# Reshaping a minibinder against an IS200/IS605 family transposase

Picture an exposed beta sheet, with hydrophobic side chains and histidines across its face, positively charged loops at one end and a helix beside its edge. This was the surface of a bacterial IS200/IS605 family transposase that our 65-residue minibinder covered. Every structure and every conclusion about binding here came from computational prediction, not measurement.

The target sequence: MQTLSTLHHCVYNLNYHLVLVTKYRRRCMTGPMLDRLEAICRSTAAKWECEVLEFNGEADHVHLLLALTPKVLPSAFVNNLKTVTSRLLRKEFADHLKRYYWSKPVFWSRSYCILTVGGAPLSVLKQYIEQQERPE

The starting binder: QLTLTFGLNNPDKQPTKEQVDAIIKEFKKVQKAYDKNGGDEDSPEFKAAFEKFKKVVIKVIGADD

Here is the predicted structure of the unmutated complex.
């Protein structure tokens, strides 16, 4: 009899589309930066027992297709990914990034978009959106 | 079925109703293309719908700075 953990692991990986945009939507990412960014994204995902299925980058944004396990909170993963990628790219491409951000310790826009395929019904999606718009 | 989540790191600035409505409008088109094509994300119809959706999302995210 298979254990619940084995069935859970095999059944519950979810695919997510993640869109990250550079701070102020600056067109600052070069080919070498995107190559390095992809490597960091794949390494980071592996540490979370997740996988980058596709990486599509342009000068001002990236679009990742991710396989996340159900135990991983997408917001926690994305926050870590943004932190690690920002720190490493700002360190490794500092001279290049000066003309876009000067000495400010920024790289990504504060907001991001994550979209899951095969997720909850539309009614659940509308409820989530309304909660985010509600003033306190 | 598709689930849309919009993450914010700025508690003092929420997307406007117009921005959210624009995102939801394009998301519904992506969902329709996904369902119509049997969940095939490589289909031309899905790819075209998703590119339009992505443009709206990038515009909203860029304005949030």
């Amino acid at each position: 009899m298979q254990t619940l953990s084995t069935l859970h692991h095999c059944v519950y990986n979810l695919n997510y589309h993640l869109v990250l945009v550079t701070k102020y939507r600056r067109r600052c990412m070069t080919g070498p930066m995107l190559d390095r960014l992809e490597a960091i994204c794949r390494s980071t995902a592996a540490k979370w027992e997740c996988e980058v299925l596709e990486f599509n980058g342009e000068a001002d944004h990236v679009h990742l297709l991710l396989a996340l396990t159900p135990k991983v909170l997408p917001s926690a993963f994305v926050n870590n990914l943004k932190t690690v990628t920002s720190r490493l790219l700002r360190k490794e491409f500092a001279d290049h990034l000066k003309r876009y951000y000067w000495s400010k310790p920024v790289f990504w826009s504060r907001s991001y978009c994550i979209l899951t395929v095969g997720g909850a019904p539309l009614s659940v999606l509308k409820q989530y959106i309304e909660q985010q718009e509600r003033p306190e | 079925q598709l689930t849309l989540t919009f993450g914010l790191n700025n508690p003092d600035k929420q997307p406007t109703k117009e921005q959210v409505d624009a995102i939801i409008k394009e998301f519904k088109k992506v969902q329709k293309a996904y369902d119509k094509n049997g969940g095939d994300e490589d289909s031309p119809e899905f790819k075209a719908a998703f590119e339009k959706f992505k443009k709206v999302v990038i515009k909203v995210i860029g304005a949030d700075d």

The binder laid its only strand along the target's edge strand, from Tyr112 to Thr116, and its second helix across the sheet. Each variant was compared with the template, meaning the best design up to that point. Substitutions always refer to the binder.

## 1. Val20Met

Introducing Val20Met gave an improvement in predicted binding. In the first helix, valine had brushed target Ile129; methionine brushed target Tyr128 instead, and the binder settled differently. Such faint contacts did not explain the gain. This variant became the template.

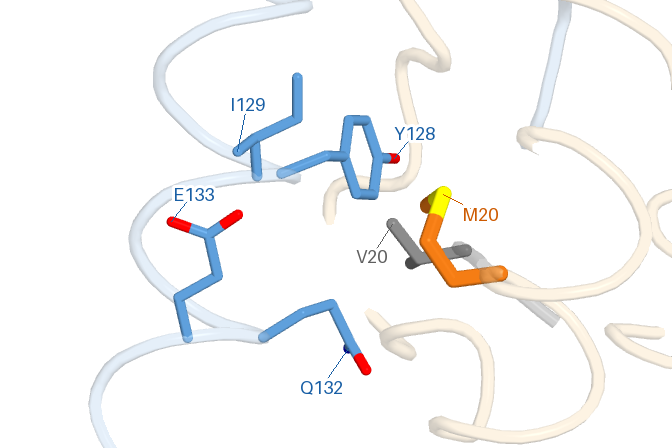
Val20Met near target Tyr128 and Ile129, with the old side chain gray, the new one orange and target residues blue. The close-ups each come from a single predicted structure, whose polar contacts are dashed; the description keeps to bonds found in a majority of the models.

## 2. Asp42Tyr

When Asp42Tyr was applied, contact with the target was predicted to strengthen greatly. This loop aspartate had lacked a stable partner, and in the starting design lay near the target's like-charged Glu54. Tyrosine rested against target Leu65, and the repositioned binder brought its Phe46 and Phe50 against target His17 and Val19. Trading a charge for a ring that could cover leucine probably helped. The substitution was kept.

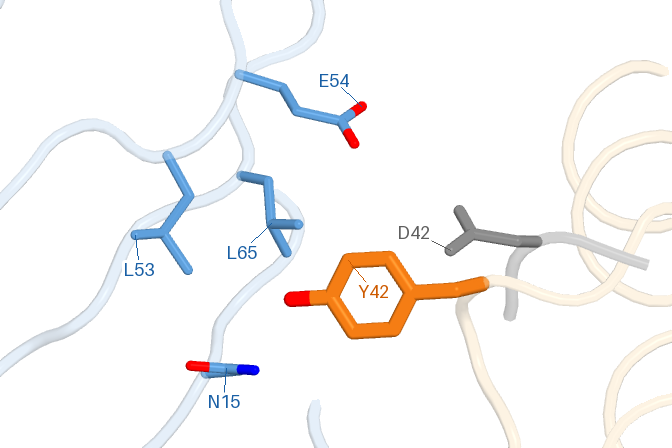
Asp42Tyr beside target Glu54 and Leu65.

## 3. Gln14Arg

With Gln14Arg, the modelled complex seemed much more loosely bound. The loop glutamine had made no lasting contact, and arginine only grazed target Gln131 as the binder moved. Nothing in these contacts accounted for so large a loss, and Gln14 stayed.

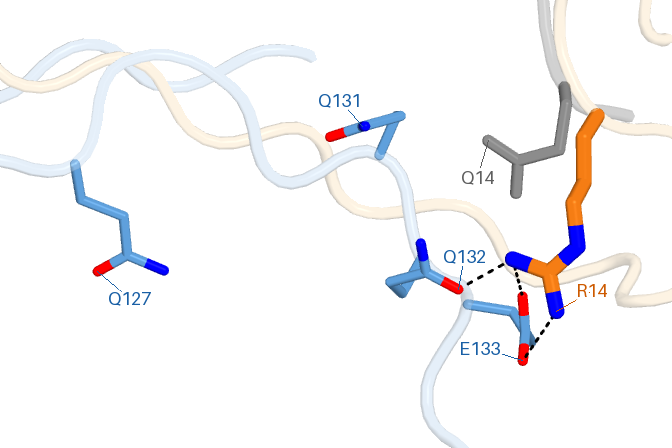
Gln14Arg near target Gln131.

## 4. Leu4Phe

According to the prediction, Leu4Phe made the binder much worse at holding the target. The strand leucine had nestled against target Leu115 and Val117, whereas phenylalanine kept only Leu115 and the binder was displaced. The rigid ring may have been too bulky here, and it was dropped.

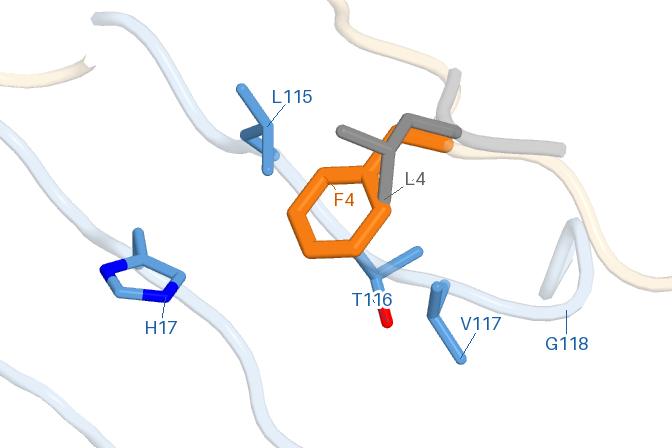
Leu4Phe beside target Leu115 and Val117.

## 5. Phe6Leu/Asp64Leu

Introducing Phe6Leu/Asp64Leu improved computed binding. Strand position 6 moved from target Leu115 to Cys113, while position 64, previously unengaged at the end of the second helix, skimmed target Ser111. The binder reseated itself, its Leu2 taking over target Leu115. A smaller side chain may have suited the strand, but neither substitution was tested alone. Both entered the template.

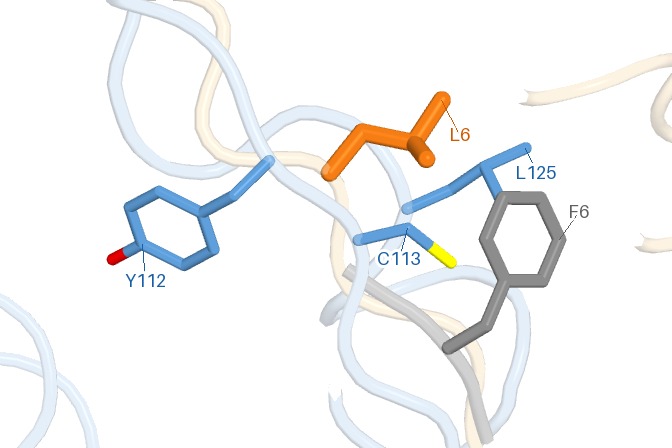
Phe6Leu near target Cys113, with the old binder superimposed on the new pose.

## 6. Ile24Gly/Val57Trp

When Ile24Gly/Val57Trp was applied, the predicted association weakened sharply. Glycine removed the first helix's contact with target Leu125. In the second helix, tryptophan kept valine's partner, target Cys113, and also reached Val19, Ser111 and Tyr112. Glycine may have destabilized its helix, or tryptophan crowded the interface. Neither was retained.

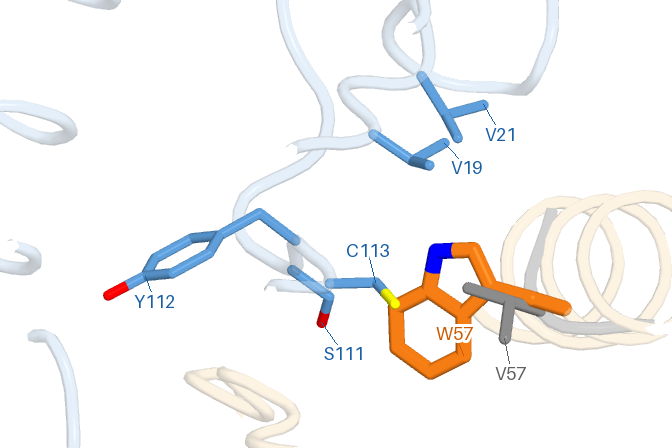
Val57Trp among target Val19, Tyr112 and Cys113.

## 7. Thr5Leu/Leu8Val

With Thr5Leu/Leu8Val, the complex seemed far looser in the prediction. Binder Leu5 preserved the strand's backbone bond to target Ile114, but leaned on that residue instead of Gln127. The shortened loop side chain at position 8 lost its light touch on the target helix, and nearby backbone bonds to target Ser111 disappeared. The template stood.

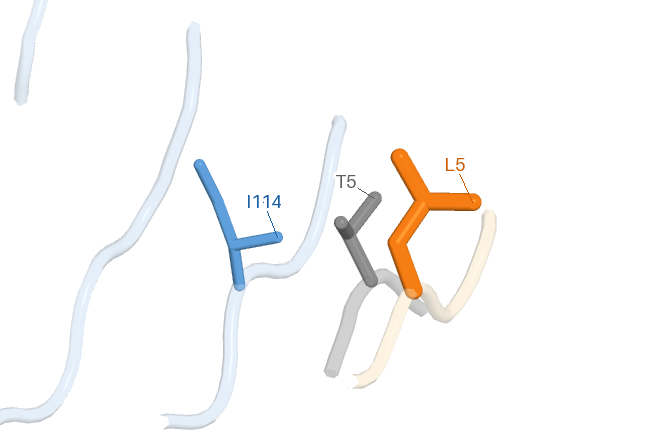
Thr5Leu beside target Ile114, with the old binder overlaid on the new pose.

## 8. Asn10Met

The prediction was that Asn10Met left the binder much less able to hold the target. This loop residue switched from target Arg110 to Ser111, and binder Gly7 lost its hydrogen bond to that serine. A polar amide probably suited the arginine's surroundings better than a greasy chain. Asn10 remained.

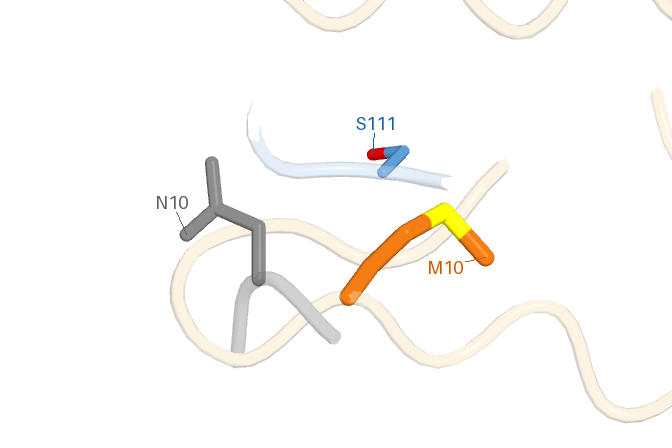
Asn10Met beside target Ser111, with the old binder placed on the new pose.

## 9. Leu4Lys/Leu6Ala

Introducing Leu4Lys/Leu6Ala brought a steep decline in predicted binding. The strand leucines had rested on target Leu125 and Cys113, respectively; lysine found no partner, and alanine hardly reached the sheet. Backbone bonds to target Ile114 and Thr116 also vanished, suggesting that strand pairing needed hydrophobic support. The pair was discarded.

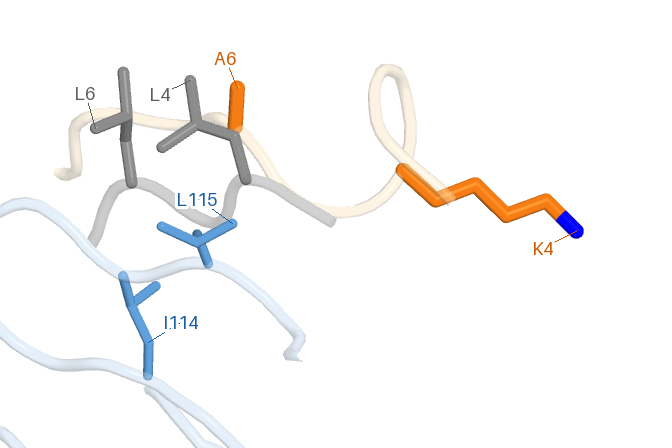
Leu4Lys/Leu6Ala near target Ile114 and Leu115, with the old binder overlaid on the new pose.

## 10. Phe27Val/Tyr42Val

When Phe27Val/Tyr42Val was applied, the modelled grip weakened greatly. Binder Val27, in the first helix, still met target Leu115, but binder Val42 left target Leu65 for Val124, Gln127 and Tyr128. Losing aromatic bulk may have let the binder slide toward the target helix. Both rings stayed in the template.

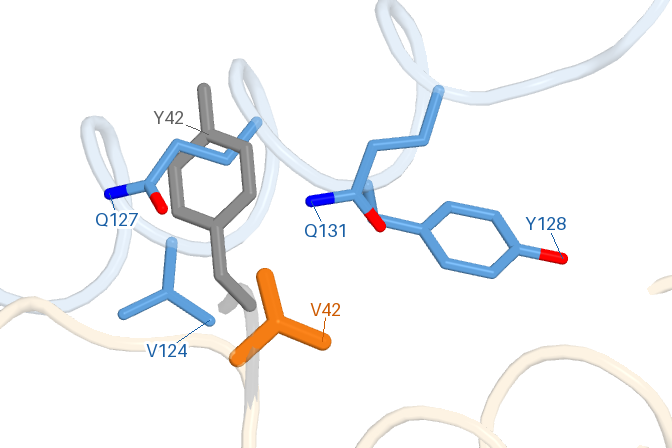
Tyr42Val near target Val124, Gln127 and Tyr128, with the old binder superimposed on the new pose.

## 11. Val30Ala/Ile58Trp

With Val30Ala/Ile58Trp, the computed complex seemed much less tightly bound. Alanine gave up a marginal contact between the first helix and target Leu115. Tryptophan, in the second helix, retained target Val21, Arg25 and His61 and hydrogen-bonded to Asp60, but binder Lys54 lost its bond to target His61. Added contacts were no guarantee of a better fit, and the variant was set aside.

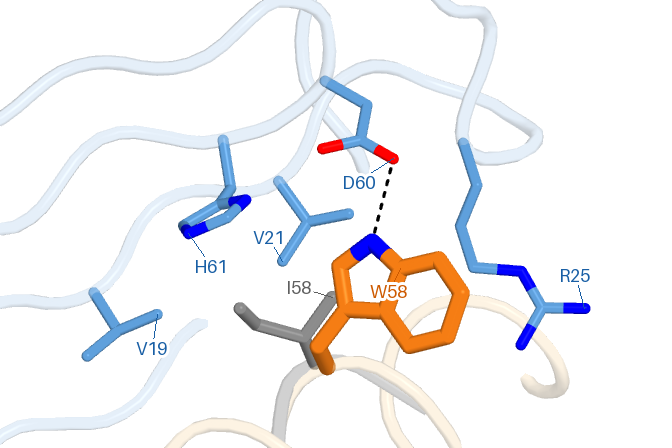
Ile58Trp among target Val21, Arg25, Asp60 and His61.

## 12. Leu6Tyr/Ile58Val

According to the prediction, Leu6Tyr/Ile58Val made the binder worse at holding the target. Tyrosine still met target Cys113, and valine kept isoleucine's partners. However, the binder moved and lost hydrogen bonds to target Ser111 and Asn15, perhaps because the altered side-chain sizes changed its seating. Neither substitution was kept.

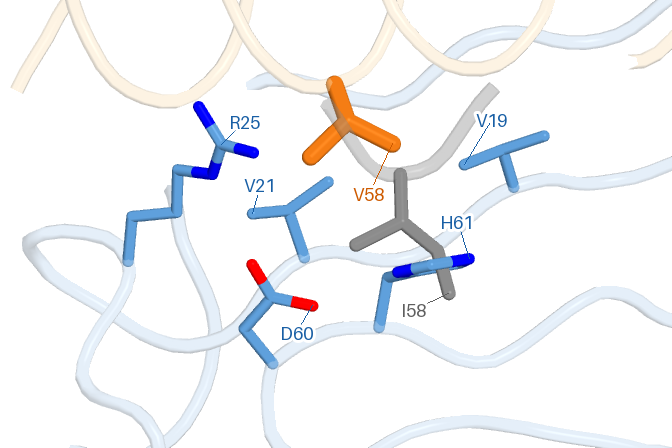
Ile58Val among target Val21, Arg25 and His61.

## 13. Glu41His/Asp65Ser

Introducing Glu41His/Asp65Ser yielded better predicted binding. The loop histidine preserved glutamate's hydrogen bonds to target Asn15 and His17 while adding contact with Leu65 and Val117. At the binder's tail, serine surrendered a salt bridge to target Lys23 and a hydrogen bond to Ser109, yet still held Lys23 and Tyr24. Both substitutions were carried forward, though this comparison could not divide the credit.

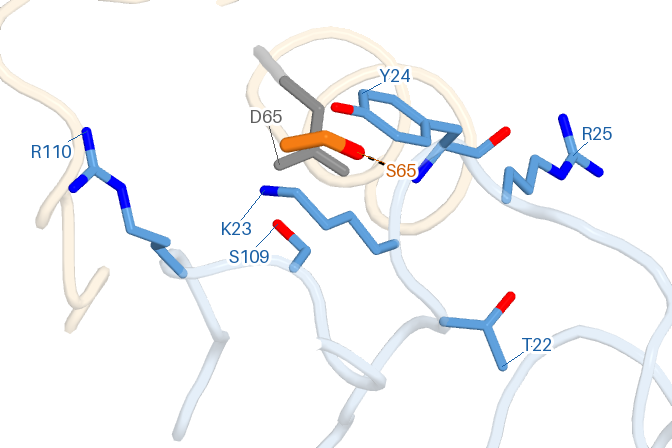
Asp65Ser beside target Lys23, Tyr24 and Ser109.

## 14. Phe53Met/Ile58Leu

When Phe53Met/Ile58Leu was applied, binding was predicted to weaken severely. Both lay in the second helix. Methionine lost the ring's contact with target Cys113 and merely grazed Leu115, while leucine kept isoleucine's partners. Hydrogen bonds to target Arg110 and Ser111 also went. The missing ring was a plausible but unproven cause, and the template was unchanged.

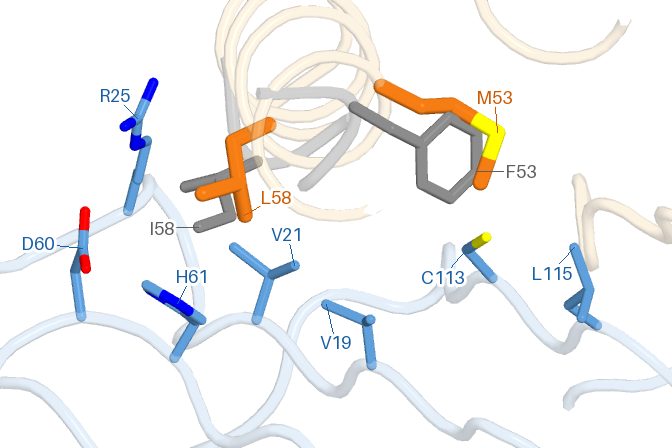
Phe53Met/Ile58Leu near target Val21, Arg25, Cys113 and Leu115.

## 15. Thr5Ser/Gly7Pro

With Thr5Ser/Gly7Pro, the modelled complex seemed more loosely bound. Serine maintained the backbone bond to target Ile114 but lost Gln127. Proline leaned on target Tyr112, giving up glycine's hydrogen bonds to Ser111 and Tyr112. Lacking a backbone amide hydrogen, proline probably cut the strand pairing short. The pair was dropped.

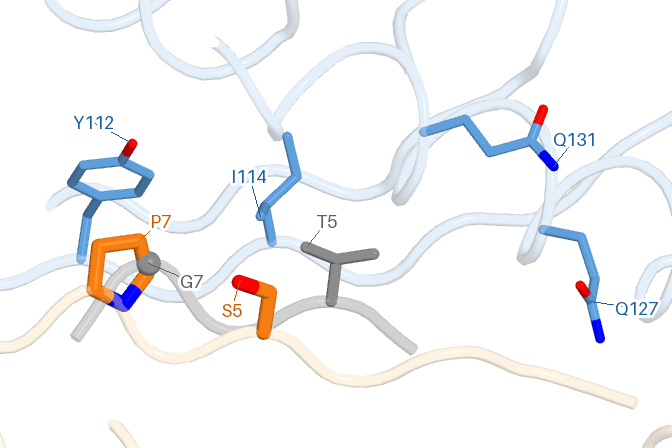
Thr5Ser/Gly7Pro alongside target Tyr112, Ile114 and Gln127.

## 16. Gln14Ser

In the prediction, Gln14Ser left the binder worse at holding the target. Neither side chain engaged the target, although hydrogen bonds from the binder's Gly7, Asn9 and Asn10 were lost. An indirect effect on loop shape was possible, but remained a guess. Glutamine was retained.

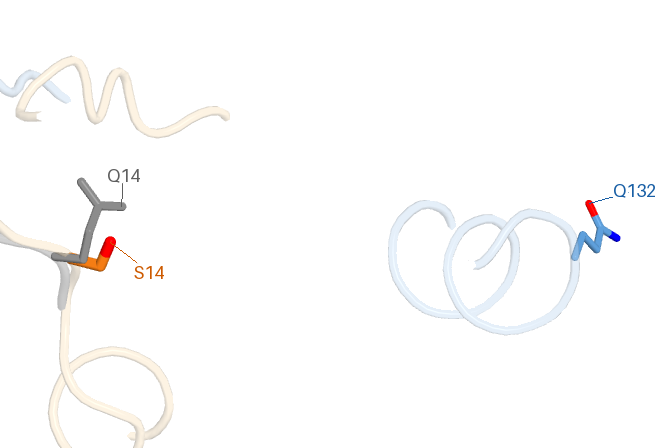
Gln14Ser with target Gln132.

## 17. His41Gln

Introducing His41Gln produced essentially no shift in predicted binding. Like histidine, glutamine hydrogen-bonded to target Asn15 and His17 and lay against Leu65 and Val117. A neutral polar side chain of similar reach apparently sufficed. The template kept histidine.

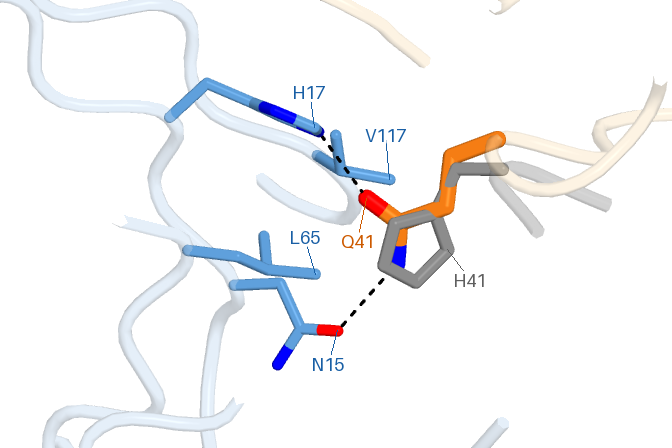
His41Gln among target Asn15, His17, Leu65 and Val117.

## 18. Pro11Gln

When Pro11Gln was applied, binding was expected to persist about unchanged. Both loop residues only brushed target Arg110. Binder Asp12 gained a salt bridge to that arginine as binder Asn9 and Asn10 lost hydrogen bonds to it, possibly an even trade. Proline stayed.

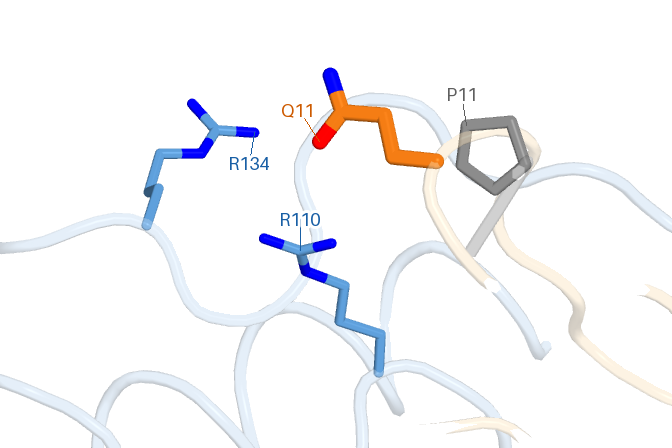
Pro11Gln near target Arg110 and Arg134.

## 19. Gln14Arg/Ser65Asp

With Gln14Arg/Ser65Asp, the predicted complex seemed far more loosely bound. Aspartate restored the tail's salt bridge to target Lys23, but arginine, replacing the unengaged glutamine, only skimmed target Tyr128, and hydrogen bonds to target Arg110 and Ser111 were lost. Arginine had done badly alone on an earlier template, making it the likelier culprit. Neither substitution was adopted.

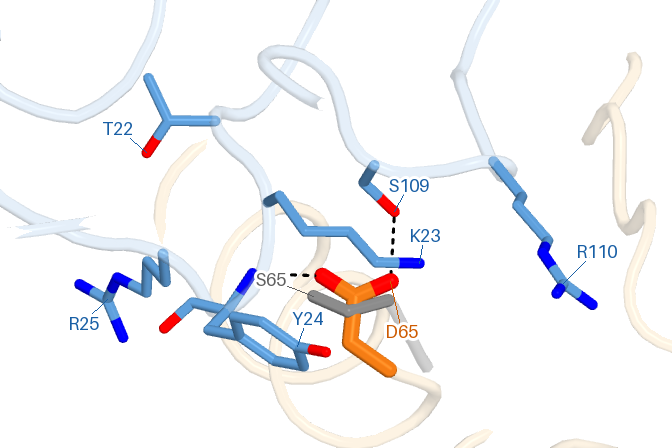
Ser65Asp beside target Lys23, Tyr24 and Ser109.

## What this target wanted from a binder

The best design was variant 13, carrying Phe6Leu/Val20Met/Glu41His/Asp42Tyr/Asp64Leu/Asp65Ser. It was predicted to bind far better than the starting design, with a confidently modelled interface.

Its sequence: QLTLTLGLNNPDKQPTKEQMDAIIKEFKKVQKAYDKNGGDHYSPEFKAAFEKFKKVVIKVIGALS

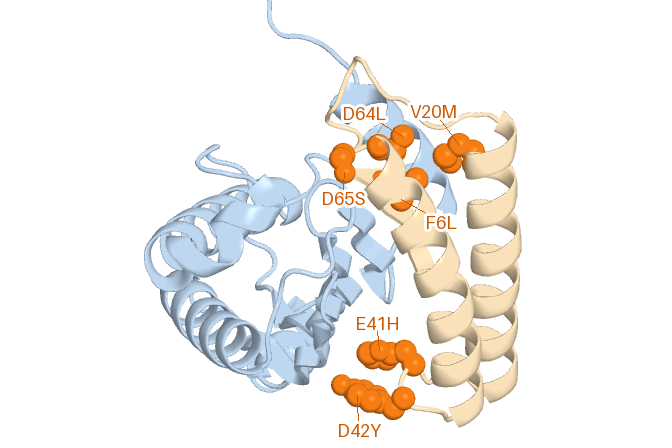
The final complex, with the target pale blue, the binder pale orange and side chains that differ from the start as orange spheres.

The predictions favored a binder strand paired with the target's edge, with leucines at positions 4 and 6, threonine at 5 and glycine at 7. Across the sheet, they favored a fitted hydrophobic surface: binder Phe27 and Phe50 on target Leu115, binder Phe53 and Val57 on target Cys113, and binder Ile58 and Ile61 on target Val21. Much of that evidence came from paired substitutions, and positions 50 and 61 were never varied.

In the binder's loops, they favored tyrosine at 42 against target Leu65, histidine or glutamine at 41 for target Asn15 and His17, and asparagine at 10 beside target Arg110. The tail could do without its salt bridge.

They argued against a ring at position 4, methionine at 10, and arginine or serine at 14, even though that glutamine had no stable partner. Less certainly, they disfavored charge or proline in the strand, smaller replacements for the aromatics at 27, 42 and 53, and tryptophan at 57 or 58.